Changing an antibody against an acyl carrier protein

The starting design is an antibody Fv, a paired VH and VL, set against the two ends of an acyl carrier protein from Streptomycetaceae. All structures here are computer models, and every binding outcome is a prediction drawn from them rather than a measurement.

Target: MNIKSRLEKIWAAHLECEDDFQSSDFFDCGGTSVTAVHLAADIQEEFGVEIDALEVVTHGDFLLLVNLIAERVAADSEGGH

Starting design: VH: EVKLVESEGGLVQPGSSMKFSCTASGFTFSRYGYAWVRQVPGKGLEWVANIENHRDRTDYLDSLKSRFIISRDNAKNILYLQMSSLKSEDTATYYCARYDYFINVFYWGQGTTLTVSS VL: DIVMTQSQKFMSTSVGDRVSVTCKASQNIRDDVAWYQQKPGQSPKALIYSASNRVSGVPDRFTGSGSGTDFTLTINNVQSEDLAYFCQQTRSDPITFGGGTKLEIK

Backbone model:
Amino acid sequence: MNIKSRLEKIWAAHLECEDDFQSSDFFDCGGTSVTAVHLAADIQEEFGVEIDALEVVTHGDFLLLVNLIAERVAADSEGGH
Amino acid sequence: EVKLVESEGGLVQPGSSMKFSCTASGFTFSRYGYAWVRQVPGKGLEWVANIENHRDRTDYLDSLKSRFIISRDNAKNILYLQMSSLKSEDTATYYCARYDYFINVFYWGQGTTLTVSS
Amino acid sequence: DIVMTQSQKFMSTSVGDRVSVTCKASQNIRDDVAWYQQKPGQSPKALIYSASNRVSGVPDRFTGSGSGTDFTLTINNVQSEDLAYFCQQTRSDPITFGGGTKLEIK
């Protein structure tokens, strides 16, 4: 159920970060346009929400991205499907 | 006011089935995940099952997976726990619990007691 | 599964005391810990989230600390209604709880 810990696994699979990545930025962790596409795809599969590569880049702070995913998860069921 | 109210518990015989419901009010039911957690008197809490707020993703304590089914009705604001092949070890107080995805804590109902005894 | 251990099941104390309840995780869970209070005949109530943040409306006499594997709930000015405290890891499913620590008020 924890979005932060689930995103942590996805983030670590695509990016090179130090242990304190919770204060990390996507580009400081070696993120690229290609990495953003792959990260967005894994986020969509894991959480079942619509998030694209542009939104990954514009929400490149790890905790900011966690919050975006949490809001999309909470909002998704309001629309039915 | 945020409220979670579990349905009435009971005394049942081993091998019986039972279904708990949890009625929610005072918040948008569909924005949250939910769990059932049980407690034997004087002992710790044991997670039974959870259900996510979308796509109805579920997870269960491995030993209960074959006998218990969690479900939710977002239109009625009700969480369910269907229990089958009940055993004496299932005797406990069952809590319905709301999971907040932003702060990762549960808000708990008042609980309902199931007793499984011959 | 992540095991949460509260090594002391009972702690004797008096009204007005400061008490520290400890919880140990079987692996690094960063700050993914919640603390709950349970009074007799009542359901658990959340006190602390993310190891150190008070839930809205929780008195400041409750303080959470720790990260990684070792976590502490500090209760200042113990009240006569302070009875049982549980930790919970929120990091991964299955969600697991500590065995609880019951305060015995003299």

Numbering runs sequentially along each chain, with no antibody scheme. Binder residues are marked VH or VL, and all others belong to the target.

The target's first residue, M1, lies against VH N50, E52 and Y99. The light chain meets the residues that follow, hydrogen bonding to N2 and S5 and forming salt bridges with K4 and E8. In CDR-H3, VH Y101 rests on target I3 and V73, and VH F102 on A70 and E71 of the final helix. Each variant is built from and compared with the reference, the best design up to that point.

What happens with VH Y34M and VL R91Y together? Predicted affinity rises. In CDR-L3, the arginine forms a salt bridge with target E8. The tyrosine hydrogen bonds to E8 instead, keeps the backbone bond to S5 and adds packing against that serine. VL R30 stops packing on E8, while VH 34 only grazes M1 with either side chain. A ring covering the helix surface is a plausible source of the gain, though neither mutation is tested alone. Both enter the reference.

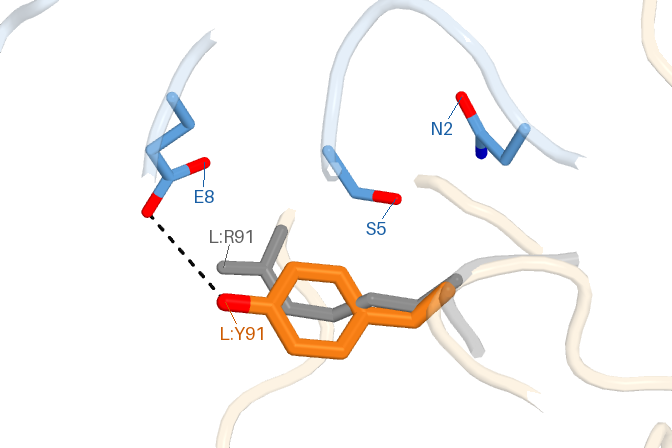
VL R91Y beside target N2, S5 and E8, with the old side chain in gray, the new one in orange and the target's residues in blue. Each close-up shows one of several predicted models, with close polar atoms joined by dashes; a bond that most other predictions lack is treated as absent in the text.

How does the combination of VH G33A, VL I29V and VL P94K fare? It ranks better and becomes the reference. Glycine in CDR-H1 hardly reaches target M1, whereas alanine packs against it. VH F106 now also meets M1, and VH E52 bonds to its backbone, although VH N53 loses its packing on V73. Neither VL position has a lasting target contact before or after. A snugger pocket for the methionine may explain the result, but the three mutations share the credit.

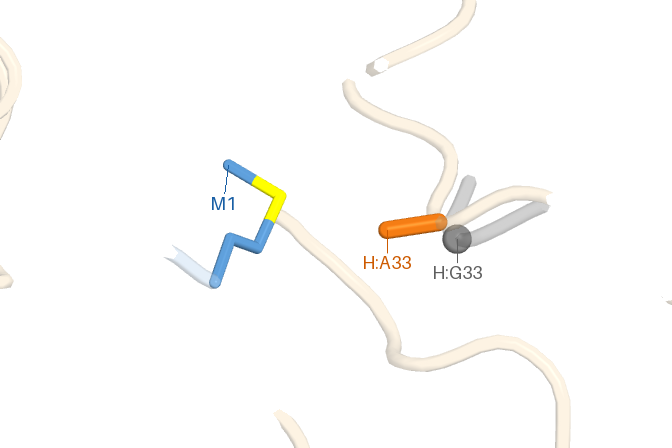
VH G33A next to target M1.

What comes of pairing VH R57F with VH F106Y? Predicted affinity falls sharply, and the reference stands. Beforehand, VH R57 in CDR-H2 forms a salt bridge with target E46, close to the like charge of R6, and VH F106 packs on M1. One mutation removes a charge and the other adds a hydroxyl beside the methionine. The variant cannot be placed reliably on the target, so there are no new contacts to explain the drop.

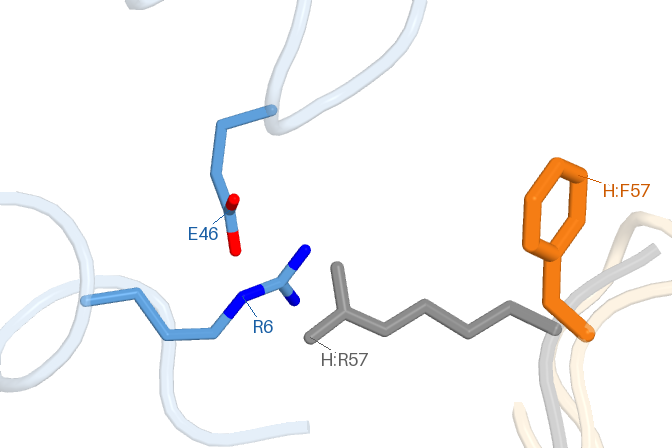
VH R57F near target R6 and E46, with the variant laid onto the earlier design's pose.

What does VL T90D do on its own? It is predicted to boost binding and is carried forward. Threonine at this CDR-L3 position already hydrogen bonds to target N2 through both backbone and side chain. Aspartate keeps those bonds and also packs against the asparagine. A carboxylate is a good acceptor for an amide's hydrogens, so a closer polar fit is the likely reason.

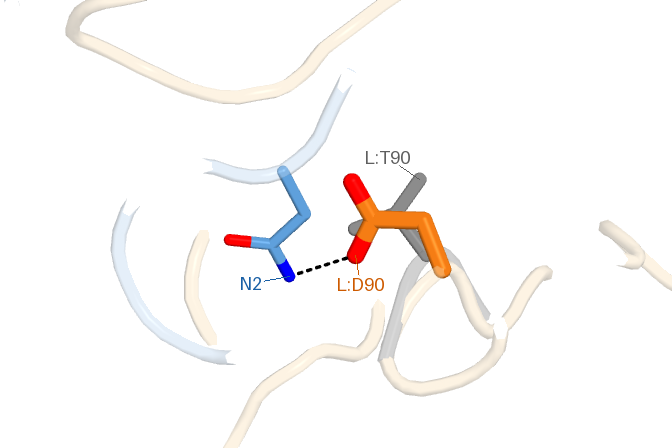
VL T90D beside target N2.

Where do VH R57H, VH Y101L and VL Y91L leave the design? It scores far below the reference and is dropped. Leucine at VH 101 still covers target I3 and V73, but histidine at VH 57 loses the bonds to E46. Leucine at VL 91 keeps only the backbone bond to S5, giving up the ring's packing and its bond to E8. VH E52 also lets go of M1, and VL D32 loses its bond to N2. With losses so scattered, no single mutation can be blamed.

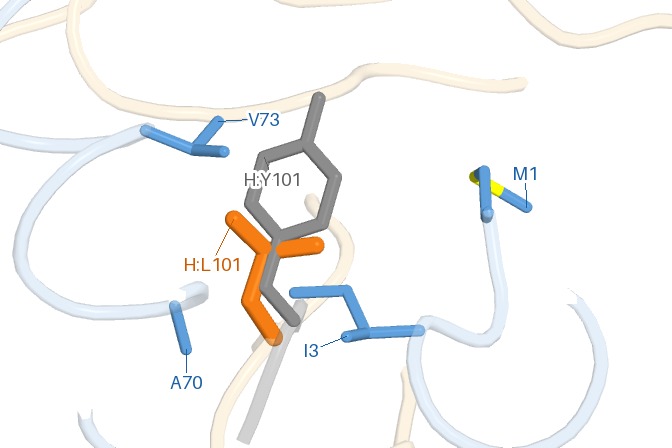
VH Y101L among target M1, I3, A70 and V73.

What is the effect of VH R55N with VH N104S? Predicted affinity is essentially unchanged, and neither is kept. The CDR-H2 arginine lies against target G48, while its replacement just brushes F47. VH 104 in CDR-H3 is only marginally in touch with N2 either way, and VH Y99 gains a bond to the N2 backbone. Both mutated positions appear tolerant.

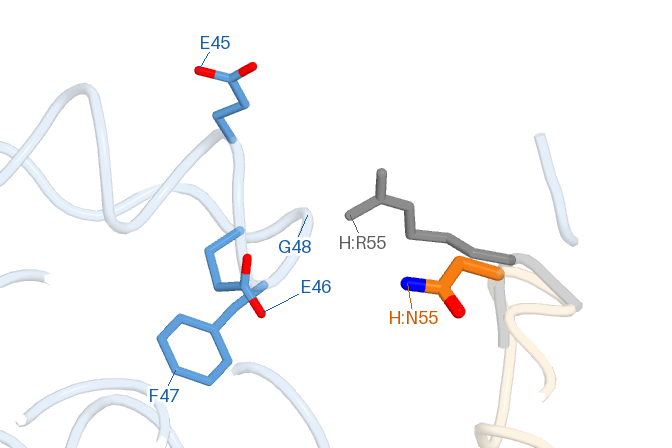
VH R55N by the target stretch E45, E46, F47 and G48.

How do VH N53A and VL D32E perform? The pair ranks worse and is set aside. In CDR-L1, glutamate reproduces the aspartate's hydrogen bond to target N2 and its salt bridge with K4. In CDR-H2, alanine cannot supply the asparagine's hydrogen bond to the V73 backbone. That missing bond is the more visible cost, although the longer acid could also be a strained fit.

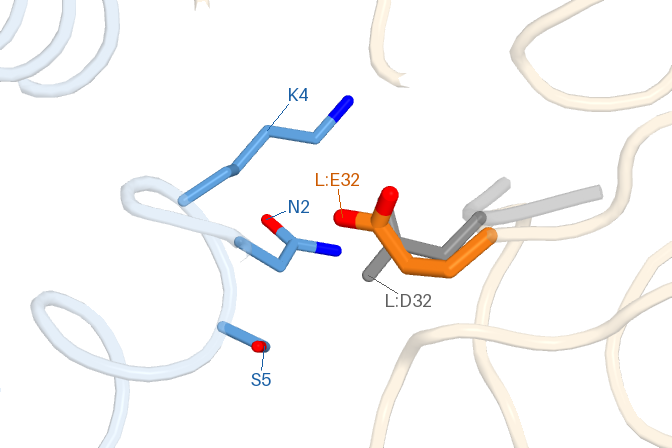
VL D32E with target N2, K4 and S5.

What follows from VH Y101P, VH F102N and VL D90S? Together they are predicted to diminish binding greatly, so the reference holds. Proline keeps contact with target I3 but loses V73, and asparagine scarcely reaches A70, where phenylalanine covered both A70 and E71. Serine retains only the backbone bond to N2. VH N104 picks up contacts with N2, but these seem poor compensation for two lost rings and the aspartate.

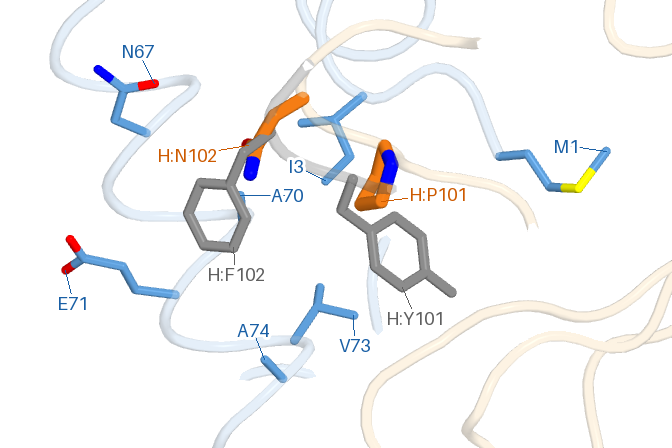
VH Y101P and F102N facing target M1, I3, N67, A70, E71, V73 and A74.

Does VL I95L make a difference? The variant ranks about level with the reference and is not adopted. Isoleucine in CDR-L3 sits at the fringe of target M1, and leucine packs against it. The two are equally large and similarly hydrophobic, and the added contact brings no clear predicted benefit.

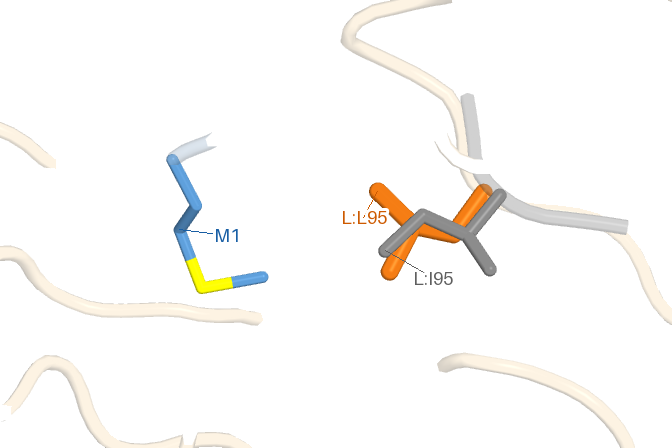
VL I95L next to target M1.

What about VH N50G, VH Y101F and VL D32E? Predicted affinity falls a long way, and all three are discarded. Phenylalanine preserves the packing on target I3 and V73, and glutamate again preserves the bonds to N2 and K4. Glycine, however, removes a CDR-H2 side chain that packs on M1, and VH E52 stops packing there too. An opened methionine pocket is a reasonable suspect, though the other mutations may contribute.

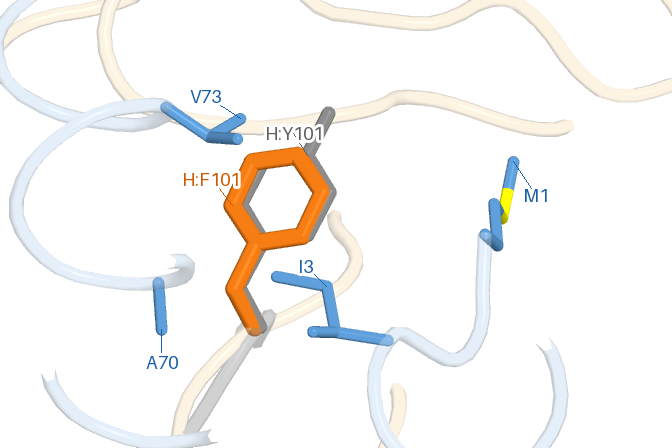
VH Y101F among target M1, I3, A70 and V73.

How does the design respond to VL D90G and VL Y91W? It scores below the reference, which stays in place. Glycine keeps the backbone bond to target N2 but has no side chain to bond or pack with. Tryptophan spreads over K4, S5 and E8, yet lacks the tyrosine's hydrogen bond to E8. The wider coverage apparently does not repay the lost polar contacts.

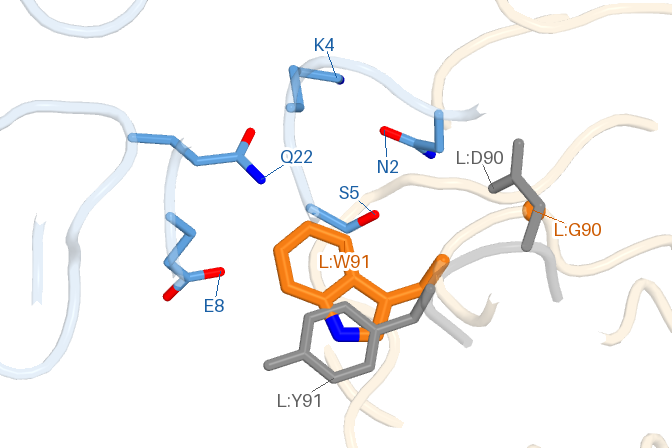
VL Y91W and D90G with target N2, K4, S5, E8 and Q22.

What does VH F102K bring? It is predicted to diminish binding and is left behind. Phenylalanine lies across target A70 and E71, while lysine touches only E71 and forms no salt bridge with it. Despite the acid, this patch of helix seems to suit a broad nonpolar face better than a flexible positive side chain.

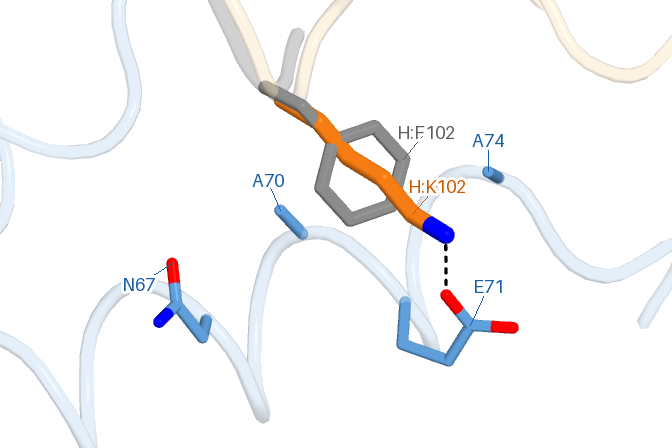
VH F102K facing target N67, A70, E71 and A74.

And VL I95R? This variant ranks far worse and is not retained. Arginine makes only glancing contact with target M1 and N2, while VH A33 and F106 lose their packing on M1 and VH E52 loses its bond to the M1 backbone. Since leucine is tolerated here, the long, charged side chain probably disrupts the methionine's pocket. New contacts with S77 and E8 do not offset this.

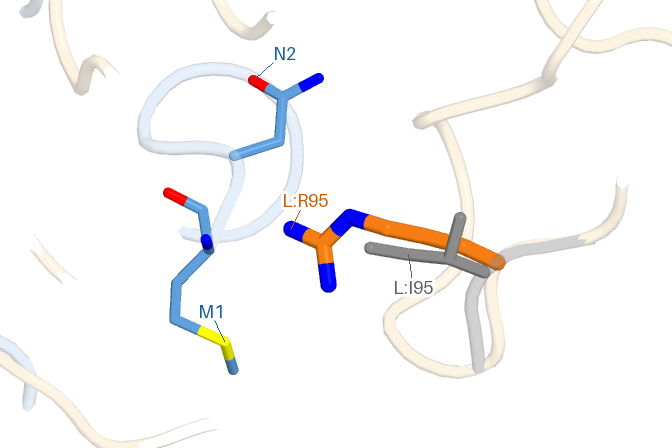
VL I95R beside target M1 and N2.

How do VH R55S and VL S50Y compare with the reference? They score about the same, so it remains unchanged. Serine gives up the arginine's contact with target G48, while tyrosine in CDR-L2 packs on K4, which the original serine hardly reaches. VH N104 also gains a bond to N2. The changes may cancel, or each may matter little.

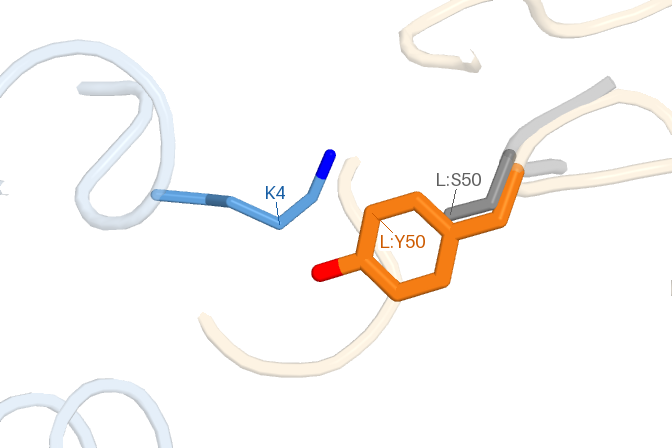
VL S50Y next to target K4.

What results from VH R31K with VH F102I? Predicted affinity falls, and the pair is rejected. Lysine in CDR-H1 still packs on target A74 but loses the arginine's salt bridge with E71. Isoleucine makes no stable target contact in place of the ring. Both mutations thus weaken the modelled hold on the same helix, even as VH H54 picks up D76 and S77.

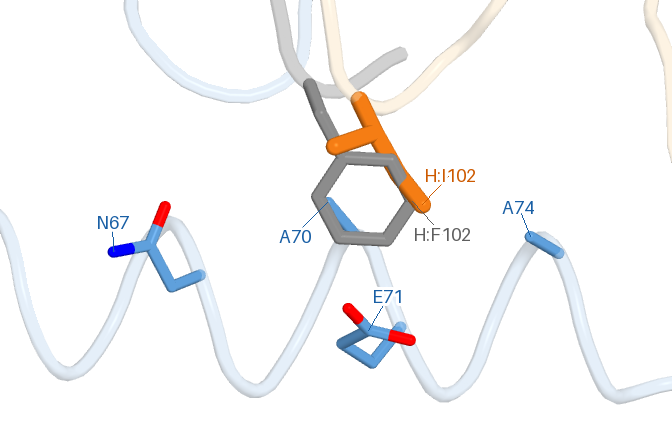
VH F102I facing target N67, A70, E71 and A74.

What does VH R57Q do alone? Predicted affinity holds steady, and the reference keeps its arginine. Glutamine loses the salt bridge and hydrogen bond with target E46, but also takes a positive charge away from R6, so attraction and repulsion may roughly balance. Losing E46 therefore seems insufficient to explain the large drops in earlier variants mutated here.

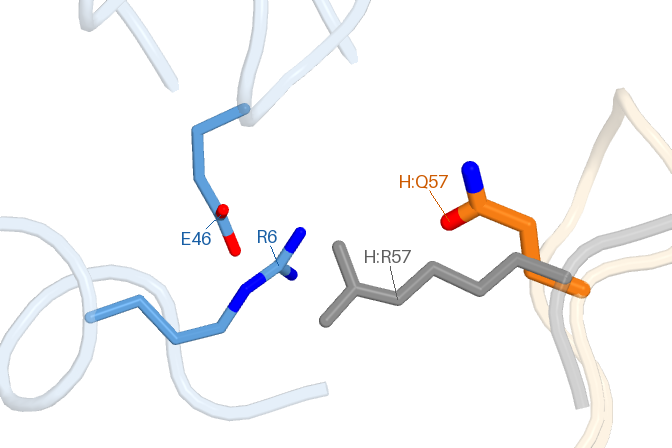
VH R57Q near target R6 and E46.

Where does the set VH R57K, VH F102M and VL Y91N rank? It ranks worse and goes no further. Lysine keeps a positive charge near target R6 without the bonds to E46. Methionine still covers A70 and E71, while asparagine retains only the backbone bond to S5. The unbalanced charge and the lost tyrosine contacts are both plausible costs.

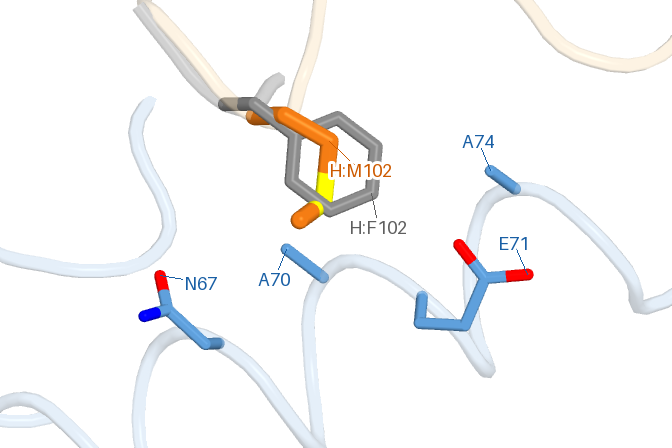
VH F102M facing target N67, A70, E71 and A74.

What happens with VH A33L? It scores below the reference and is not kept. Leucine packs on target M1 as alanine does, but VH E52 loses both its packing and its hydrogen bond there, and VL Y91 stops packing on E8. The larger side chain probably crowds the pocket and shifts the target.

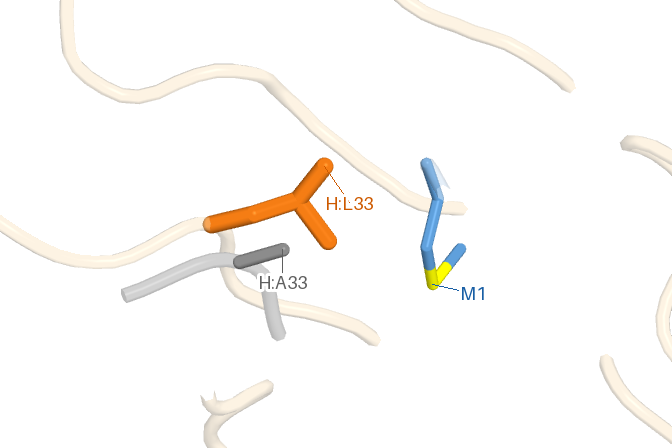
VH A33L next to target M1.

The best design overall carries VH G33A and Y34M with VL I29V, T90D, R91Y and P94K. It ranks far better than the starting design, and its interface is modelled with confidence.

Final design: VH: EVKLVESEGGLVQPGSSMKFSCTASGFTFSRYAMAWVRQVPGKGLEWVANIENHRDRTDYLDSLKSRFIISRDNAKNILYLQMSSLKSEDTATYYCARYDYFINVFYWGQGTTLTVSS VL: DIVMTQSQKFMSTSVGDRVSVTCKASQNVRDDVAWYQQKPGQSPKALIYSASNRVSGVPDRFTGSGSGTDFTLTINNVQSEDLAYFCQQDYSDKITFGGGTKLEIK

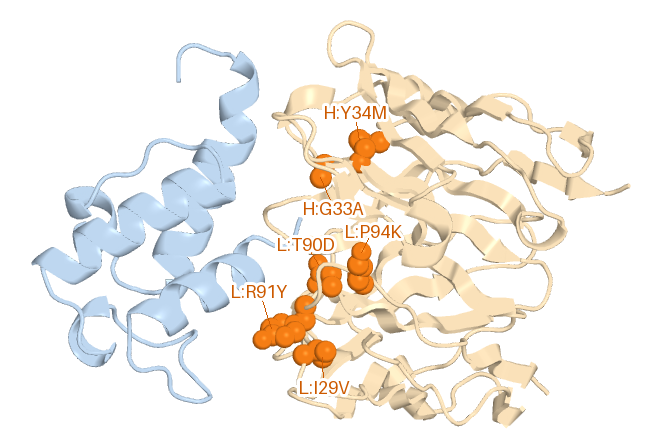
The whole final complex, with the target in pale blue, the binder in pale orange and side chains that differ from the start as orange spheres.

What does this target want from a binder? The predictions favor a close fit around target M1, formed by VH A33, N50, E52, Y99 and F106. Alanine suits VH 33 better than leucine, and VL 95 accepts isoleucine or leucine but not arginine. Just beyond, they favor aspartate at VL 90 for N2. The preferred design also has aspartates at VL 31 and 32 for K4, and a tyrosine at VL 91 that covers S5 and bonds to E8 alongside VL R30.

On the final helix, the predictions favor the rings of VH Y101 and F102, supported by VH R31 at E71 and VH N53 at the V73 backbone, though among these only VH 102 is tested alone. VH 55 appears flexible, and VH 57 can take glutamine. The changes to avoid are crowding or hollowing the M1 pocket, putting lysine at VH 102, and giving up the side-chain hydrogen bonds to N2 and E8.